# Problems at an Interface: A Minibinder Against a LytR/AlgR Family Response Regulator

The target is a LytR/AlgR family response regulator transcription factor from Spirosoma, possibly shown here as a single domain. Proteins of this family help bacteria switch genes on and off in response to signals.

Target sequence: MSVAFKSSDDLPNPSLLRIYTKAKGSHWVTTDNLVYLEAIANYTWLRWADSAPTLSPHTLKVFVNQLPLADFVRIHRRYLVNRQFILQIEVGLDGAVAHLKSGLSLPVSRRKLVSLRRQLIGIPLIKKE

The binder is a minibinder of 87 residues, built from three helices.

Starting binder sequence: MIEFFEKQIRQYDEVLTKHGHNFSEKERKIIKKFYKDLIDLRNELRDTMKKNPDDPDKVEKKFNKLLDKVVSRYKKMKRDVKEAEAQ

Structure prediction before any mutation:
């Protein structure tokens, strides 16, 4: 999506995360293969396309503030999803479901659908009957 | 690894060539410095890969160090552009 670059806030974000692993300590990683993040209690699981998940001691809110909104969509209070991995959003009477390209399905809160319309441009919305 | 830098370089090339008119000369100078830094860091990685074709761990360690620099210089560039906007 083309964005007019008018101020410092519009400058491209490198989309990097600070993570900790026992093998490497604290270091930066790219987010291209980060599929989604899941909040569990006060921790966050980072789910990668091609590697084992990473457990972070930070809350999901920390990652929401670090990751670019152009790339990552907060579909649920517990889920932040890389939009390039979303196949489609299925909308029903009781809420919505994000179907990922992997076949995994994640809930989308109803209130989030209304606020997310602009971030979801280009992602098919289908109705469940 | 190299693709990460190429993507950032393409994005900032677009900012400077297609959207540069939205920024003052002072702001463009600051952005251009970060653009040049990205190119230099990409070249450092490329040189490390060329010198160490059989040592992926060394290349990965270099890449991680370069990412530290990207974050640091990005943050500085953002601060400096924002300060220049206020002037």
């Amino acid at each position: 999506m083309s964005v007019a670059f008018k101020s410092s806030d519009d400058l491209p974000n490198p989309s990097l995360l600070r993570i900790y692993t026992k093998a490497k300590g604290s270091h930066w990683v790219t987010t291209d293969n980060l599929v989604y993040l899941e909040a569990i209690a006060n921790y966050t699981w980072l789910r990668w396309a091609d590697s084992a998940p990473t457990l972070s001691p930070h809350t999901l809110k920390v990652f929401v503030n670090q990751l670019p909104l152009a790339d990552f969509v907060r579909i649920h209070r517990r889920y932040l999803v890389n939009r390039q991995f979303i196949l489609q959003i299925e909308v029903g009477l009781d809420g919505a479901v994000a179907h990922l390209k992997s076949g995994l399905s994640l809930p989308v809160s109803r209130r989030k659908l209304v606020s997310l319309r602009r971030q979801l441009i280009g992602i098919p919305l289908i109705k469940k009957e | 690894m190299i693709e990460f830098f190429e993507k950032q370089i393409r994005q900032y090339d677009e900012v400077l060539t297609k959207h540069g008119h939205n920024f003052s000369e002072k702001e463009r100078k600051i952005i251009k410095k970060f653009y040049k830094d990205l190119i230099d860091l990409r070249n450092e990685l490329r040189d490390t890969m060329k010198k160490n074709p059989d040592d992926p761990d060394k290349v990965e360690k270099k890449f991680n160090k370069l990412l530290d620099k990207v974050v640091s210089r990005y943050k500085k560039m953002k601060r400096d552009v924002k300060e220049a906007e206020a002037q």

The site on the target combines a loop running from Ala4 to Ser15, broken by a short helical stretch at Ser8 and Asp9, with neighbouring strands that present Leu16, Arg18, His27, Trp28 and Thr30. Much of it is greasy: Phe5, Leu11, Pro12, Pro14, Leu16 and Trp28. Charge sits around this patch, positive at Lys6 and Arg18, negative at Asp9 and Asp32. The starting binder meets the site mainly with helices 1 and 3.

Both the structures and the verdicts below are a prediction model's opinion of the interface; nothing here was measured at the bench.

Each trial changes the incumbent, the best design so far. A mutation is kept only if the new version is predicted to be better. The starting design is the first incumbent.

## Trial 1: Glu60Gln

Problem: Glu60 lies on the binder's helix 3. Could Glu60Gln cost the binder some of its grip on the target?

Solution: No, the predicted grip stays about as before, and the incumbent is unchanged. Glu60 forms a salt bridge with the target's Lys24. Gln60 is neutral, so it cannot, and it finds no lasting contact of its own. The bridge probably contributes little to the prediction.

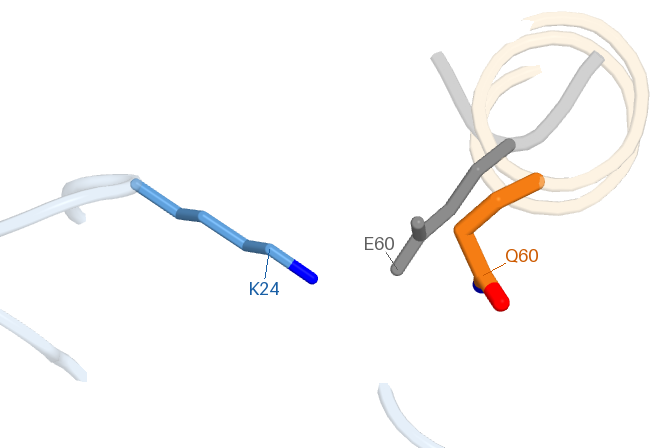
Glu60Gln, with the old side chain in gray, the new one in orange and the target's Lys24 in blue. Throughout, dashed lines are the polar contacts of just the one model drawn; the discussion ignores those that don't recur across predictions.

## Trial 2: Leu67Phe

Problem: Leu67 is also on helix 3. When comparing with the incumbent, has the Leu67Phe version improved predicted binding to the target?

Solution: No, predicted binding is on a par, and the incumbent stays. Leu67 packs against the target's Leu16 and Trp28; Phe67 keeps both and adds Thr30. Elsewhere, the binder's Gln8 and Tyr74 each gain a hydrogen bond to Asn13, Gln8 through the target's backbone. Both side chains are greasy, which probably explains why the swap is tolerated.

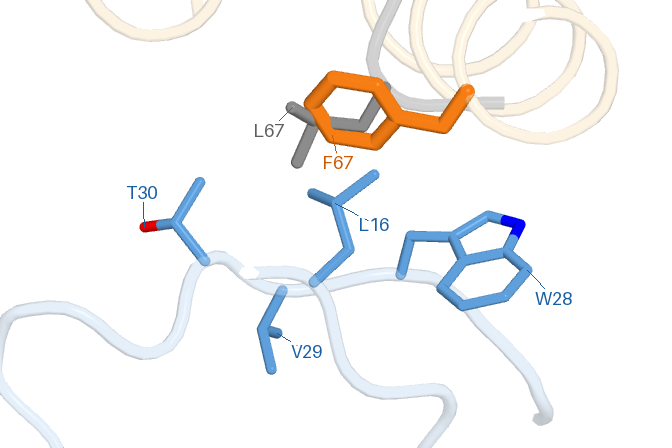
Leu67Phe beside the target's Leu16, Trp28, Val29 and Thr30.

## Trial 3: Gln8Arg

Problem: Gln8 sits on helix 1. Is Gln8Arg likely to strengthen binding?

Solution: Yes, likely: the model predicts a plain improvement. Gln8 only packs against the target's Pro14. Arg8 hydrogen-bonds to the backbone of Pro14 and to Ser15, and forms a salt bridge with Asp32. Opposite charges attract, so the pairing with Asp32 may help, though this trial alone cannot show that the charge is essential. Gln8Arg is carried forward in the new incumbent.

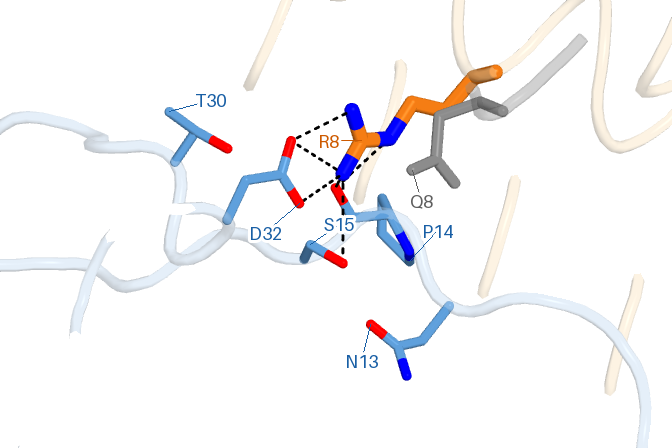
Gln8Arg beside the target's Asn13, Pro14, Ser15, Thr30 and Asp32.

## Trial 4: Phe23Tyr

Problem: Phe23 occupies the loop after helix 1. Could Phe23Tyr cost the binder some of its grip on the target?

Solution: No, the predicted grip is about the same, and the incumbent stays. Phe23 packs on the target's Ser7 and Leu11. Tyr23 keeps these, adds Phe5 and hydrogen-bonds to the backbone of Ser7. Meanwhile Arg8 gains packing on Pro14, Asn64 loses its packing on Trp28, and Glu85 loses a hydrogen bond to the backbone of Ser8. Those losses may offset the gains.

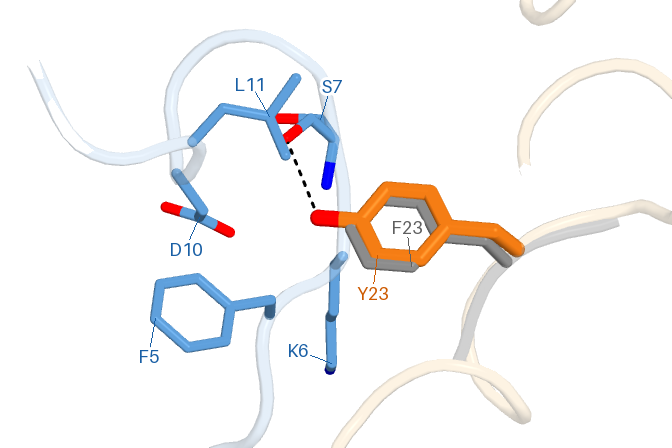
Phe23Tyr beside the target's Phe5, Lys6, Ser7, Asp10 and Leu11.

## Trial 5: Phe23Leu

Problem: The same loop position now receives a smaller, non-aromatic side chain. Against the incumbent, does the Phe23Leu version show improved predicted binding?

Solution: No, it is predicted to be on a par, so Phe23 remains. The contacts with the target's Ser7 and Leu11 give way to packing on Phe5. Leucine is still greasy, and together with the tyrosine result this suggests that the position does not depend on one particular side chain.

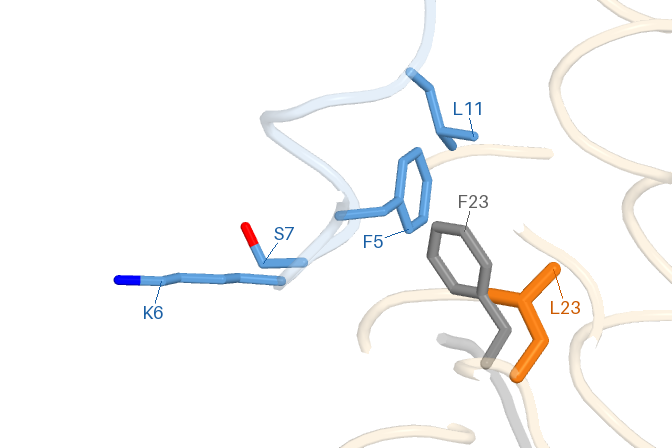
Phe23Leu beside the target's Phe5, Lys6, Ser7 and Leu11.

## Trial 6: Tyr74Lys

Problem: Tyr74 is on helix 3. Is Tyr74Lys likely to strengthen binding?

Solution: No, it probably weakens it; the version is predicted to be plainly worse, and the incumbent stays. Tyr74 packs against the target's Pro12, Asn13 and Pro14, whereas Lys74 makes only slight contact with them. Lys78 gains a salt bridge with Asp9 and Arg8 packs on Pro14, but Arg8 loses its hydrogen bond to Ser15, Asn64 its packing on His27, and Val81 its packing on Leu11. Lysine has no aromatic ring to set against the prolines, which is the likely drawback.

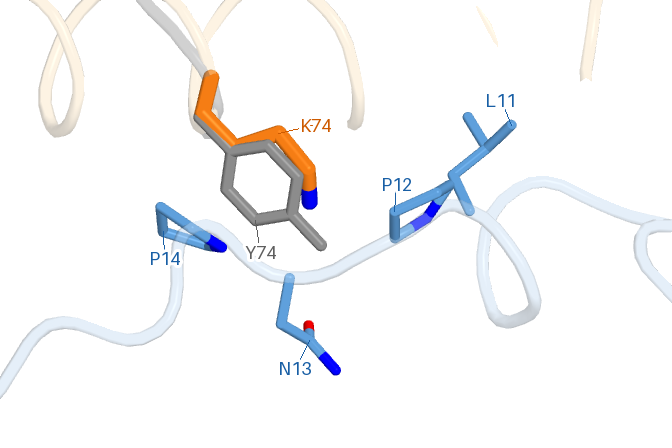
Tyr74Lys beside the target's Leu11, Pro12, Asn13 and Pro14.

## Trial 7: Arg8Met

Problem: Position 8, now arginine, is changed again. Could Arg8Met cost the binder some of its grip on the target?

Solution: No, the predicted grip is much as before, and Arg8 stays. The hydrogen bonds to Pro14's backbone and Ser15 disappear, as does the salt bridge with Asp32. Met8 packs on Pro14 instead, while Asn64 loses its packing on His27. Greasy contact with the proline may make up for the lost polar ones.

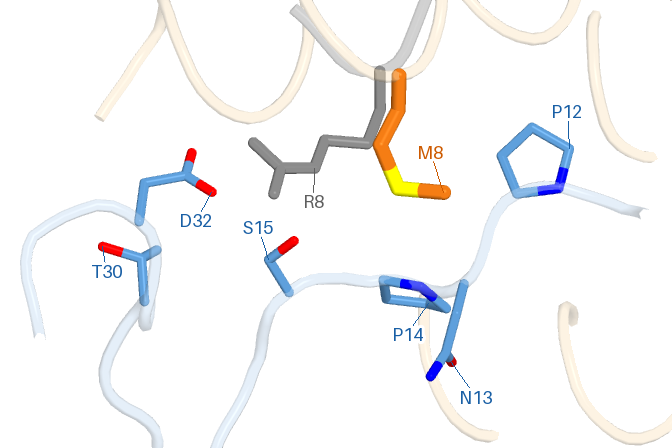
Arg8Met beside the target's Pro12, Asn13, Pro14, Ser15, Thr30 and Asp32.

## Trial 8: Leu67Tyr

Problem: Position 67 on helix 3 returns, this time with tyrosine. Compared with the incumbent, has predicted binding improved?

Solution: No, predicted binding has declined, and by a large margin; Leu67 stays. Leu67 packs on the target's Leu16 and Trp28. For Tyr67 the model cannot settle on a reliable placement, so there are no new contacts to interpret. Phenylalanine was tolerated here on the earlier background, so tyrosine's polar hydroxyl is a reasonable suspect in this greasy spot.

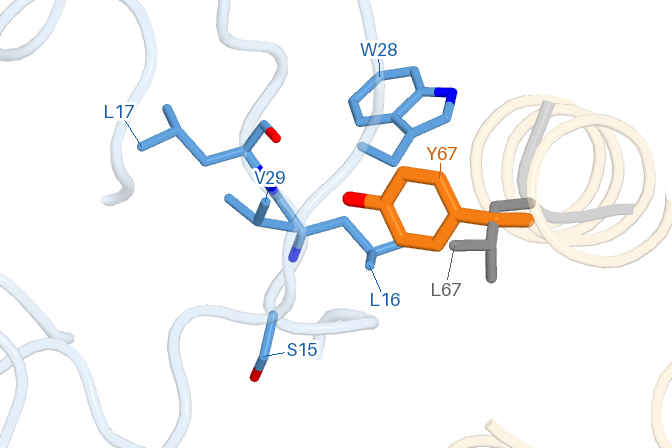
Leu67Tyr, with the variant laid onto the earlier design's pose, beside the target's Ser15, Leu16, Leu17, Trp28 and Val29.

## Trial 9: Met77Arg

Problem: Met77 is further along helix 3. Is Met77Arg likely to strengthen binding?

Solution: No, it probably weakens it, with a large predicted drop, so Met77 stays. Met77 packs on the target's Leu11. With Arg77 the model again gives no pose worth trusting, so its contacts are unknown. Placing a positive charge where a greasy side chain met leucine is the likely fault.

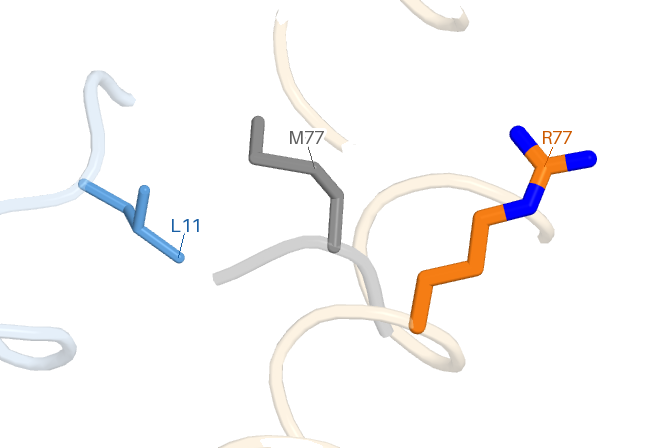
Met77Arg beside the target's Leu11.

## Trial 10: Lys78His

Problem: Lys78 is the next residue on helix 3. Could Lys78His cost the binder some of its grip on the target?

Solution: No, the predicted grip is about the same, and the incumbent stays. Lys78 packs on the target's Ser8 and Leu11. His78 keeps Ser8, adds a hydrogen bond to its backbone and gives up Leu11. Asn64 also loses packing on His27, and Tyr74 on Pro12. The new polar contact may balance what is lost.

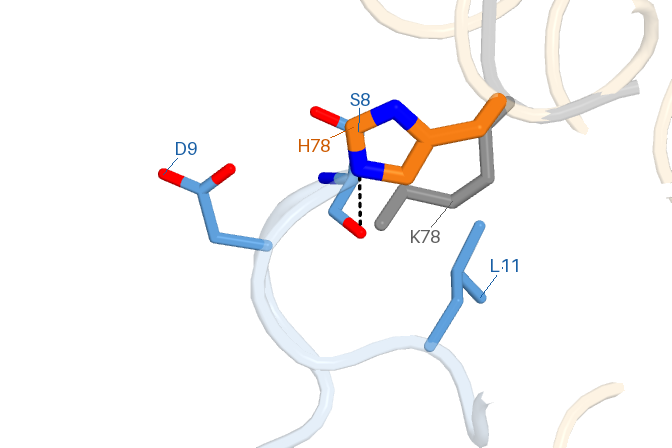
Lys78His beside the target's Ser8, Asp9 and Leu11.

## Trial 11: Arg8Leu

Problem: Position 8 on helix 1 is tried with leucine. When comparing with the incumbent, has the Arg8Leu version improved predicted binding?

Solution: No, predicted binding is on a par, and Arg8 stays. Leucine gives up the polar contacts with Pro14's backbone, Ser15 and Asp32 and packs on Pro14, while Tyr12 gains packing on Leu11. As with methionine, a greasy side chain appears to be an adequate substitute, so the salt bridge is probably not indispensable.

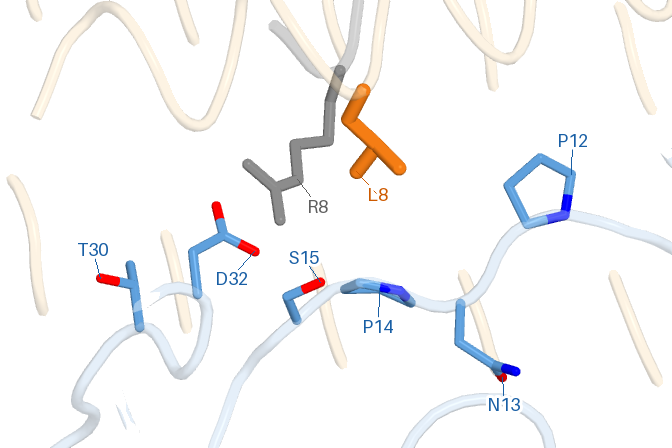
Arg8Leu beside the target's Pro12, Asn13, Pro14, Ser15, Thr30 and Asp32.

## Trial 12: Glu85Ala

Problem: Glu85 lies near the end of helix 3. Is Glu85Ala likely to strengthen binding?

Solution: No, it is probably neutral, and the incumbent stays. Glu85 packs on the target's Ser7 and Ser8 and hydrogen-bonds to the backbone of Ser8. The short Ala85 has no steady contact, and Val81 loses its packing on Leu11. Since so much disappears at no predicted cost, this edge of the interface probably matters little.

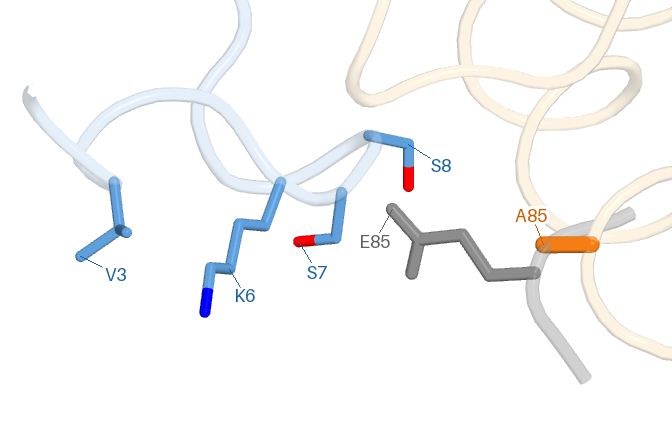
Glu85Ala beside the target's Val3, Lys6, Ser7 and Ser8.

## Trial 13: Gln11Leu

Problem: Gln11 is on helix 1. Could Gln11Leu cost the binder some of its grip on the target?

Solution: No, the predicted grip holds at about the same level, and the incumbent stays. Both Gln11 and Leu11 of the binder pack on the target's Pro12, and no other contact changes. Proline offers a greasy surface that either side chain can probably rest against.

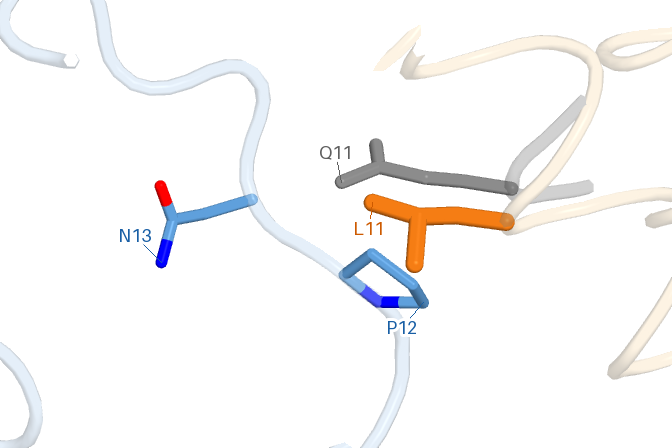
Gln11Leu beside the target's Pro12 and Asn13.

## Trial 14: Asn64Val

Problem: Asn64 is on helix 3. Against the incumbent, has the Asn64Val version improved predicted binding?

Solution: No, the two are predicted to be on a par, and Asn64 stays. Asn64 packs on the target's His27 and Trp28 and hydrogen-bonds to Trp28's backbone; Val64 keeps only His27. Asp68 also loses its hydrogen bond to Trp28, while Arg8 gains packing on Pro14 and Val70 on Leu16. Those greasy gains may compensate.

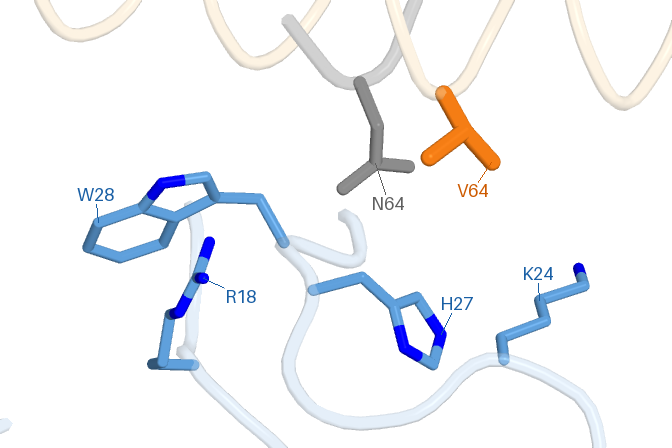
Asn64Val beside the target's Arg18, Lys24, His27 and Trp28.

## Trial 15: Asn64Gln

Problem: The same position now receives a longer side chain of the same polar kind. Is Asn64Gln likely to strengthen binding?

Solution: Yes, likely: the prediction is plainly better. Gln64 keeps the packing on the target's Trp28 and the hydrogen bond to its backbone, but drops His27. Elsewhere, Lys7 now packs on Asp32 and Arg8 on Pro14, while Glu60 loses its salt bridge with Lys24. These modest shifts do not fully explain the gain. Asn64Gln joins Gln8Arg in the new incumbent.

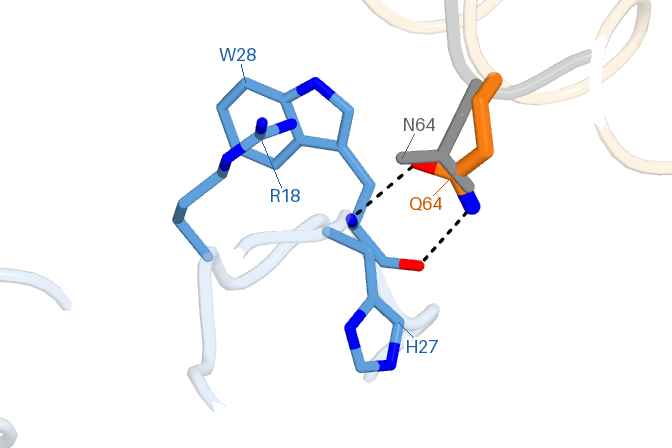
Asn64Gln beside the target's Arg18, His27 and Trp28.

## Trial 16: Tyr74Lys

Problem: An earlier mutation is repeated, now with Gln64 in place. Could Tyr74Lys cost the binder some of its grip on the target?

Solution: Yes, the predicted grip plainly loosens, and Tyr74 stays. Packing on the target's Pro12, Asn13 and Pro14 again shrinks to slight contact. Lys78 gains a salt bridge with Asp9 but loses Leu11, as does Val81, and Val70 loses Pro14. The likely reason is unchanged: lysine cannot replace the aromatic ring.

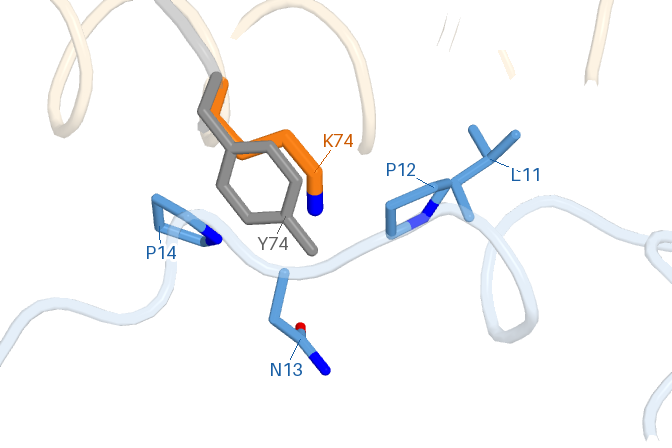
Tyr74Lys beside the target's Leu11, Pro12, Asn13 and Pro14.

## The Final Design

The overall best is the incumbent from Trial 15, which differs from the starting design by Gln8Arg and Asn64Gln. It is predicted to be far better than the start, with a confidently modelled interface.

Final binder sequence: MIEFFEKRIRQYDEVLTKHGHNFSEKERKIIKKFYKDLIDLRNELRDTMKKNPDDPDKVEKKFQKLLDKVVSRYKKMKRDVKEAEAQ

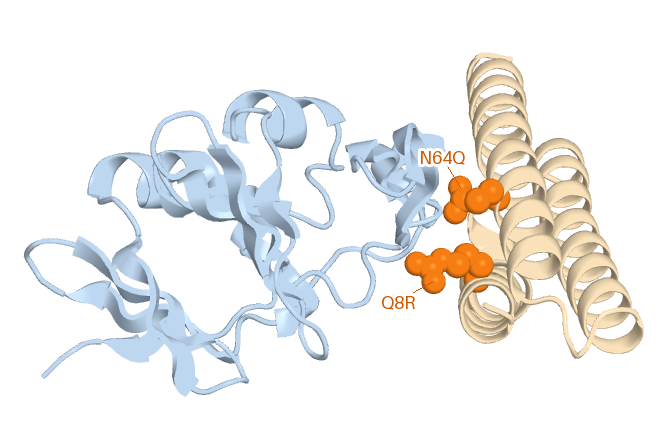
The whole final complex, with the target in pale blue, the binder in pale orange and the side chains that differ from the start as orange spheres.

## What This Target Wants from a Binder

The predictions favor a greasy core on helix 3. Position 67, against Leu16 and Trp28, accepts leucine or phenylalanine but not tyrosine. Position 77, against Leu11, suits methionine, and arginine is to be avoided. Position 74 favors tyrosine against Pro12, Asn13 and Pro14; lysine fails there on both backgrounds tried.

At position 8, arginine is predicted to beat glutamine, but methionine and leucine match arginine, so either polar reach or greasy packing seems to serve. At position 64, glutamine is favored over asparagine, with valine level with asparagine; the contacts leave the reason open.

Positions 11, 23, 60, 78 and 85 tolerate the changes tried, which makes them less pressing places to seek gains. The broad advice is to protect the greasy contacts first, keep charge and stray polar groups out of them, and not to assume that an extra hydrogen bond or salt bridge will improve the prediction.